Engineer: The surface this nanobody covers is a largely helical, acidic patch, with a neighboring strand and loop, on the molybdopterin synthase sulfur carrier subunit from Actinomycetota.

The target sequence is: MTVTVRYFAGARAAAGVTTESREAASLAELVGQIVDDHGERLERVLTACSFLVDGTQTRDRSLVLSPGAVVDVLPPFAGG

The starting binder is: EVQLVESGGGVVQPGGSLRLSCAASGFTISSKVMYWYRQAAGIERELIASIYRGGITIYVDSVKGRFTISRDNSENTMYLQMNSLRAEDTGLYYCARYRPGRGGRPSYPSYWGQGTLVTVSS

Analyst: All structures and binding effects here are inferred by computation, not observed. Numbering runs sequentially along each chain, without an antibody scheme. The binder's CDR1 lies along the target helix bearing E29, G32 and D36, and its framework Y37 hydrogen-bonds to E29. CDR2 reaches target A28, E43 and R61, while CDR3 spans target R22 and D37. Each candidate is compared with the parent sequence, the best design so far.

Engineer: What does V33T/G54L/P109N do? Binder V33 rests on target G32, V35 and D36, G54 bonds through its backbone to target E43, and P109 touches target E29.

Analyst: It is predicted to stabilize the complex and becomes the parent sequence. T33 keeps a backbone bond to target D36 and adds another hydrogen bond, L54 packs against target E43 and R44, and N109 has no steady contact. Binder Y108 also meets target E23. The added hydroxyl and packing may help, but their effects aren't separated.

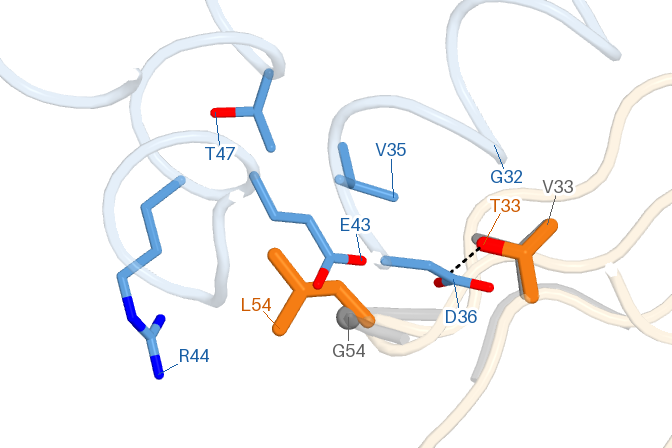
V33T and G54L near target D36, E43 and R44, with old side chains gray, new ones orange and target residues blue. The close-ups each come from a single predicted structure, whose polar contacts are dashed; some don't hold up in repeat predictions, and the text doesn't count them.

Engineer: And Y52H? This CDR2 tyrosine hydrogen-bonds to the backbone of target A28 and leans on V31.

Analyst: That ranks worse. Histidine keeps the V31 contact but loses the bond, probably because it is too short. Binder I58 and V60 gain contacts, though binder D61 comes near the like-charged target D60.

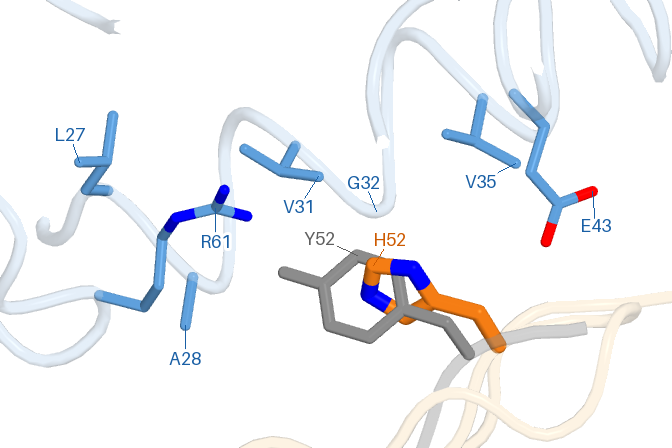
Y52H beside target A28 and V31.

Engineer: Consider K32A/T33V/I58V. K32 grazes target D36, T33 bonds to it, and I58 in CDR2 sits against target R61.

Analyst: Together they are predicted to destabilize the complex. V33 lacks threonine's side-chain bond, and the pose shifts. Binder Y35 loses its packing with target E29, Y52 its bond to target A28, and R53 its salt bridge to target E43. Those losses may explain the result, though no single edit can be blamed.

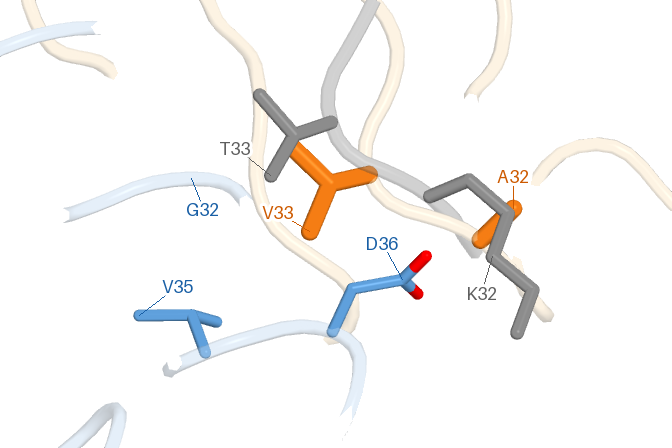
T33V and K32A with target G32, V35 and D36.

Engineer: What about Y52D, replacing the ring that reaches target A28 and V31?

Analyst: It ranks far worse, with no reliable placement of the binder. Aspartate likely sacrifices both reach and packing while bringing negative charge to an acidic surface.

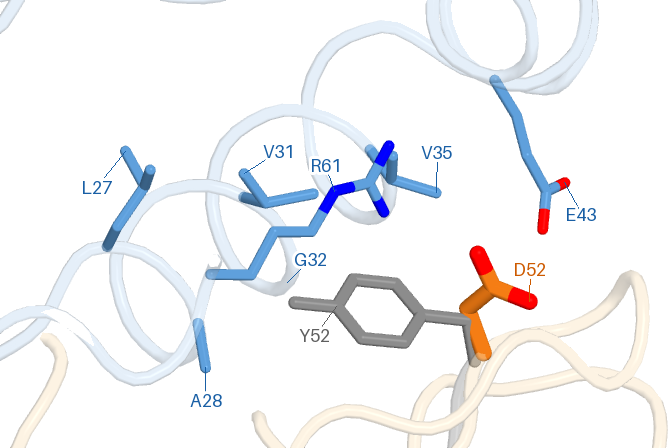
Y52D among target A28, V31 and E43.

Engineer: P106F changes a CDR3 proline that only brushes target S21. How does it fare?

Analyst: The ranking is about unchanged, so the parent sequence stays. F106 lies against target Q33, a contact that apparently brings no net benefit.

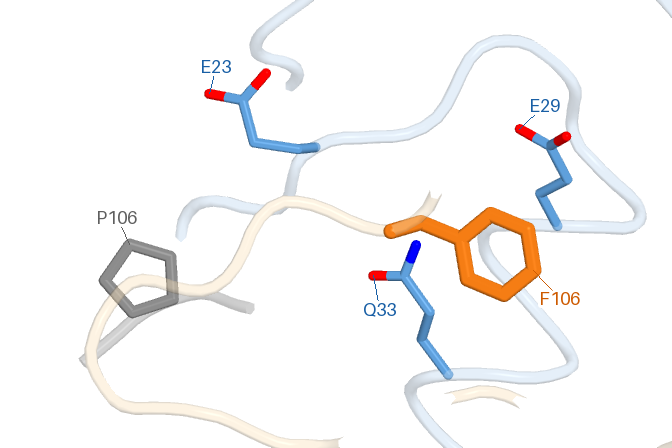
P106F near target E23, E29 and Q33, with the old binder laid onto the new pose.

Engineer: Take T33V/L54I/I56Q. T33 bonds to target D36, L54 contacts target E43 and R44, and I56 skims target T47.

Analyst: This candidate ranks about level and isn't kept. V33 trades a hydrogen bond for packing, I54 loses target R44, and Q56 bonds to target R61. Binder Y52 also picks up target V35. Gains and losses may cancel.

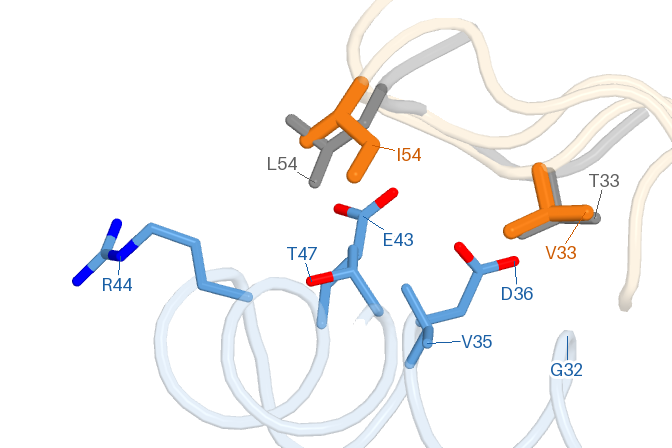
T33V and L54I with target D36, E43 and R44.

Engineer: What happens with K32N, where the CDR1 lysine lightly touches target D36?

Analyst: The edit is predicted to destabilize the complex. N32 still grazes D36. Binder R105 and P106 gain contacts, but Y35 and Y108 lose their packing against target E29 and E23. That rearrangement may matter, since the local contact explains little.

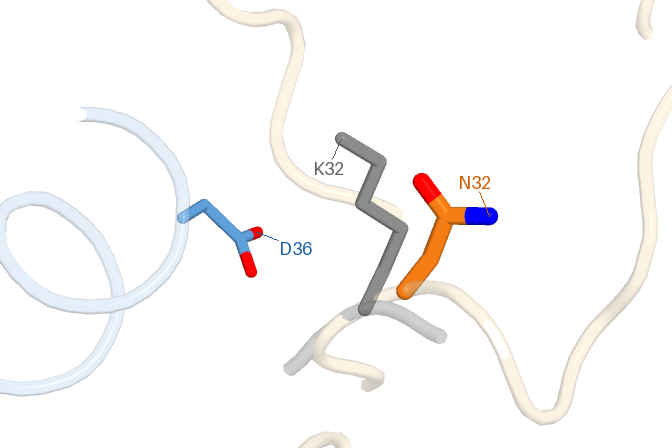
K32N next to target D36.

Engineer: And Y35K? This CDR1 tyrosine lies against target E29 and bonds to its backbone.

Analyst: It ranks far worse, and no dependable pose emerges. Lysine might seem a natural partner for glutamate, but its charge probably cannot replace the ring's shape and hydroxyl.

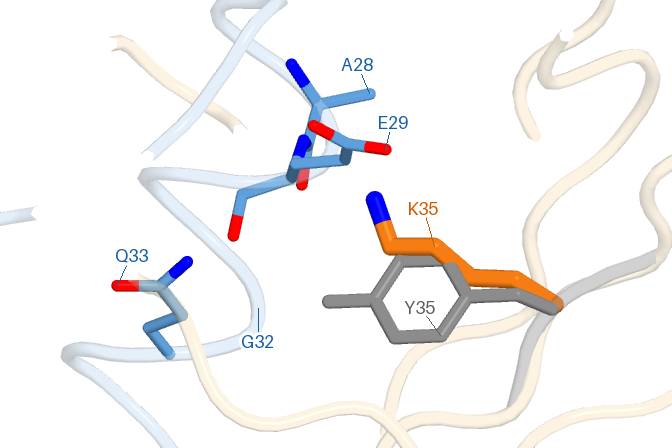
Y35K near target A28, E29 and G32.

Engineer: How about T33L/R53Y/L54V? T33 bonds to target D36, R53 forms salt bridges with target E40 and E43, and L54 rests on target E43 and R44.

Analyst: A large destabilization is predicted, with the binding arrangement uncertain. Removing the positive charge facing two glutamates is a plausible cause, although the other edits could contribute.

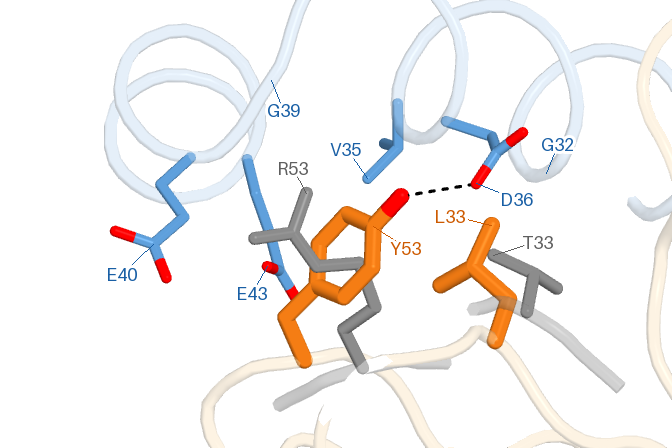
R53Y and T33L with target D36, E40 and E43.

Engineer: Y98P replaces a CDR3 tyrosine that hydrogen-bonds to target R22 and D37 and presses against Q33 and D37. What follows?

Analyst: The candidate ranks far worse and has no trustworthy pose. Proline cannot make those side-chain bonds, and its constrained backbone may also distort the loop.

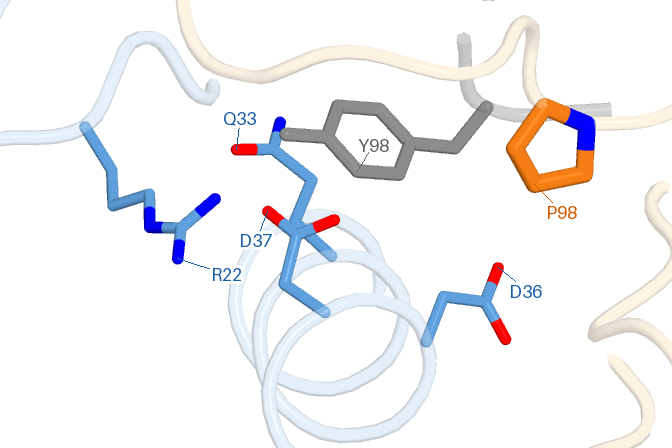
Y98P beside target R22, Q33 and D37.

Engineer: What of Y52S/L54D/Y59A, all in CDR2? Y52 meets target A28 and V31, L54 meets target E43 and R44, and Y59 just reaches target S62.

Analyst: These are predicted to destabilize the complex greatly, leaving its geometry unresolved. Serine likely falls short of A28, and aspartate may repel E43, but neither effect is isolated.

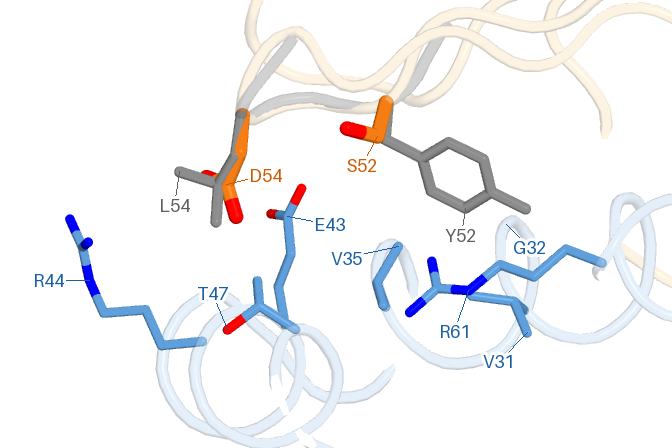
Y52S and L54D near target V31, E43 and R44.

Engineer: And L54H alone, changing the leucine against target E43 and R44?

Analyst: It ranks worse. H54 hydrogen-bonds to E43 but leaves R44, and the backbone bonds from binder positions 53 and 54 to E43 disappear. The new bond seems a poor exchange for them.

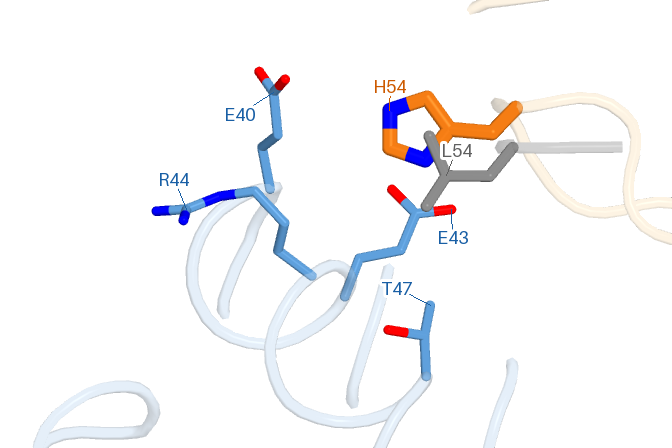
L54H with target E40, E43 and R44.

Engineer: Consider K32H/L54I/Y98Q. K32 brushes target D36, L54 contacts target E43 and R44, and Y98 links target R22 and D37.

Analyst: That ranks far worse, without a credible pose. Losing Y98 is the likeliest cause, since glutamine can hydrogen-bond but lacks the ring and its reach. The accompanying edits leave that unproven.

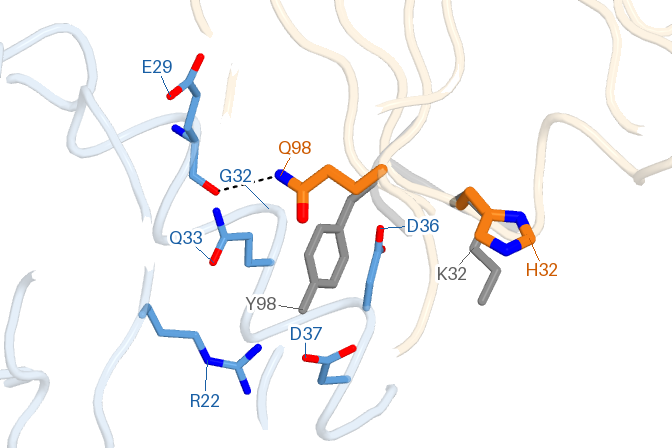
Y98Q and K32H near target R22, D36 and D37.

Engineer: What about S31D/K32Y/I56L? S31 has no lasting contact, while K32 and I56 graze target D36 and T47, respectively.

Analyst: Predicted stability hardly moves, and the parent sequence stays. D31 makes no steady contact, Y32 grazes target D36, and L56 skims target R61. These peripheral positions seem to tolerate this combination, so a positive charge at binder position 32 doesn't appear essential.

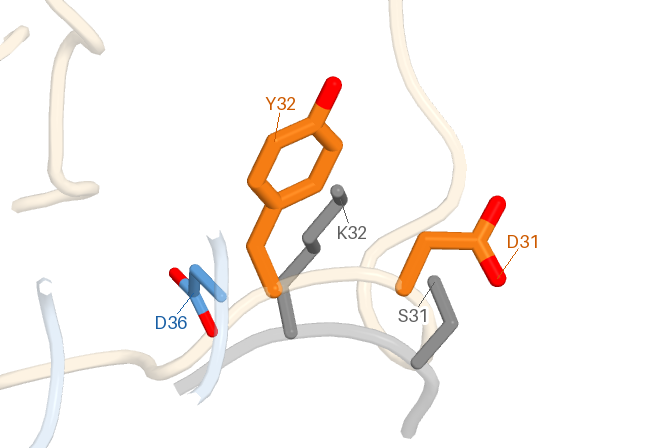
K32Y and S31D beside target D36.

Engineer: How does S50G/R53S/Y98F do? S50 lightly touches target A28, R53 pairs with target E40 and E43, and Y98 bonds to target R22 and D37.

Analyst: It is predicted to destabilize the complex severely, and the binder cannot be placed with confidence. Serine removes the charge and phenylalanine the hydroxyl, so two polar anchors probably go at once. Their separate costs are unknown.

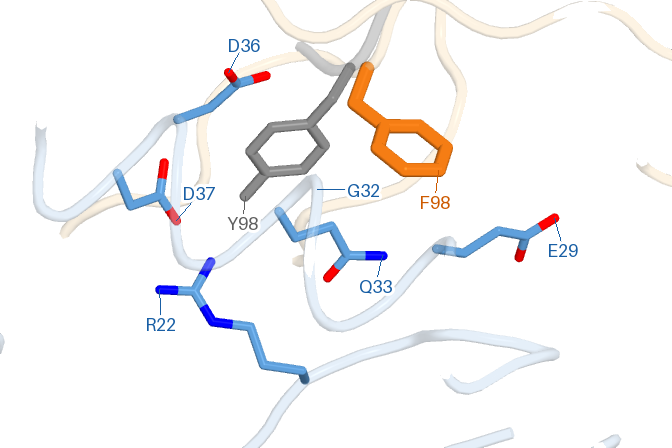
Y98F with target R22, Q33 and D37.

Engineer: What does I58V do by itself? The isoleucine sits against target R61.

Analyst: It ranks better and is carried into the parent sequence. V58 keeps R61 and adds target S62, perhaps because the smaller side chain lets that loop sit closer. The earlier setback with K32A/T33V/I58V therefore likely comes from the other edits or the combination.

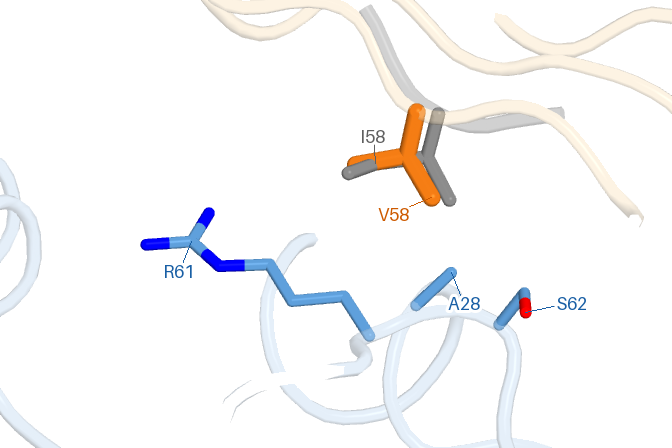
I58V beside target A28, R61 and S62.

Engineer: And G104Y, at a CDR3 glycine with no persistent target contact?

Analyst: It ranks about the same and isn't retained. The tyrosine finds no steady partner either, so its bulk presumably adds nothing to the interface.

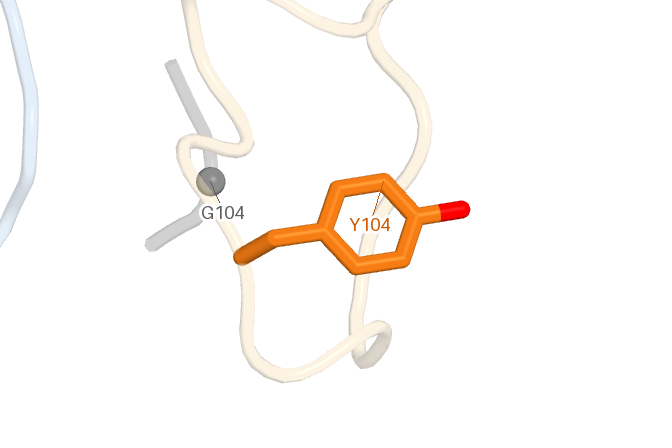
G104Y, with the old binder laid onto the new pose and no target residue close enough to draw.

Engineer: Take K32I/Y35R/P106D. K32 brushes target D36, Y35 lies against target E29, and P106 now grazes target E23.

Analyst: This ranks far worse, with no well-defined pose. As with Y35K, a flexible cation may be a poor substitute for the ring, though aspartate near target E23 could also hurt.

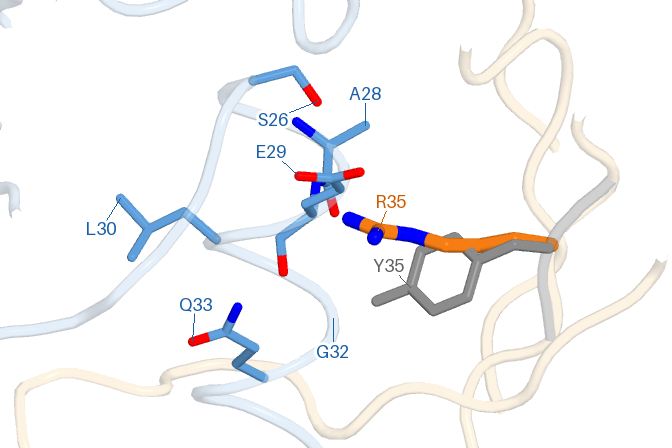
Y35R near target A28, E29 and Q33.

Engineer: What about S110M? This CDR3 serine has no steady contact with the target.

Analyst: It is predicted to stabilize the complex and joins the parent sequence. Methionine makes no steady target contact either, so the contacts don't explain the gain.

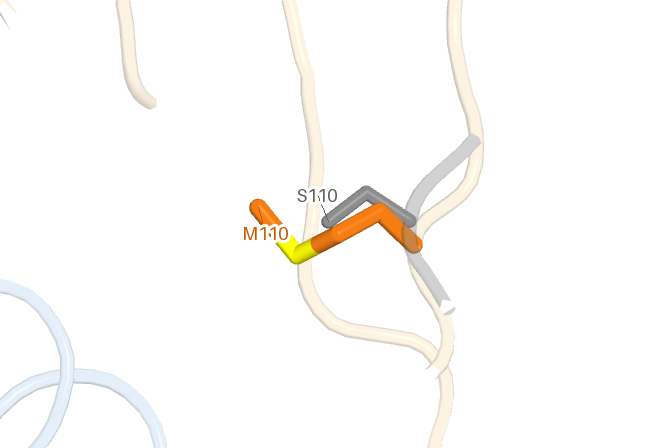
S110M, with no target residue close enough to draw.

Engineer: Which design is best overall?

Analyst: The one carrying V33T/G54L/I58V/P109N/S110M. It ranks far better than the start, and its predicted interface is moderately confident.

Its sequence is: EVQLVESGGGVVQPGGSLRLSCAASGFTISSKTMYWYRQAAGIERELIASIYRLGITVYVDSVKGRFTISRDNSENTMYLQMNSLRAEDTGLYYCARYRPGRGGRPSYNMYWGQGTLVTVSS

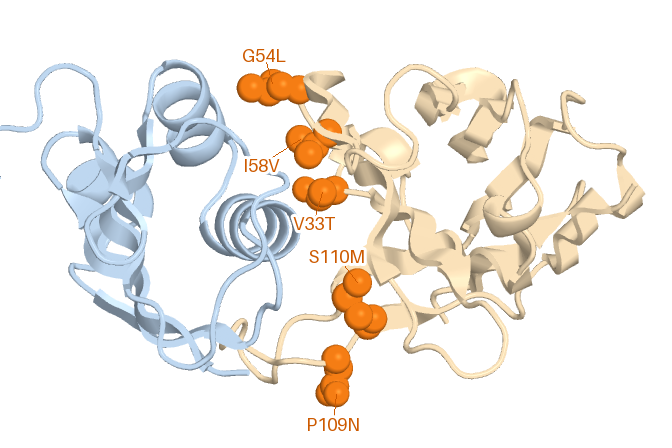
The whole final complex, with the target pale blue, the binder pale orange and side chains that differ from the start as orange spheres.

Engineer: So what does this target want from a binder?

Analyst: The predictions favor tyrosines that combine packing with hydrogen bonds: binder Y35 at target E29, Y52 at target A28 and V31, and Y98 between target R22 and D37. Binder Y37 also bonds to E29, though no edit tests it. They favor keeping binder R53 opposite target E40 and E43, although it only changes alongside other edits.

Around those anchors, the preferred binder has a small branched residue at 33, where threonine adds a bond to target D36. It has an aliphatic residue such as leucine at 54, preserving the backbone bonds to target E43, and valine at 58 against target R61 and S62. Methionine is favored at binder position 110 for unclear reasons.

The predictions disfavor replacing the anchoring tyrosines, or giving the binder histidine at 54 or asparagine at 32, and extra aromatic bulk at 104 or 106 earns nothing. Charge needs careful placement: even on this acidic surface, lysine in place of binder Y35 ranks far worse, as does aspartate in place of Y52.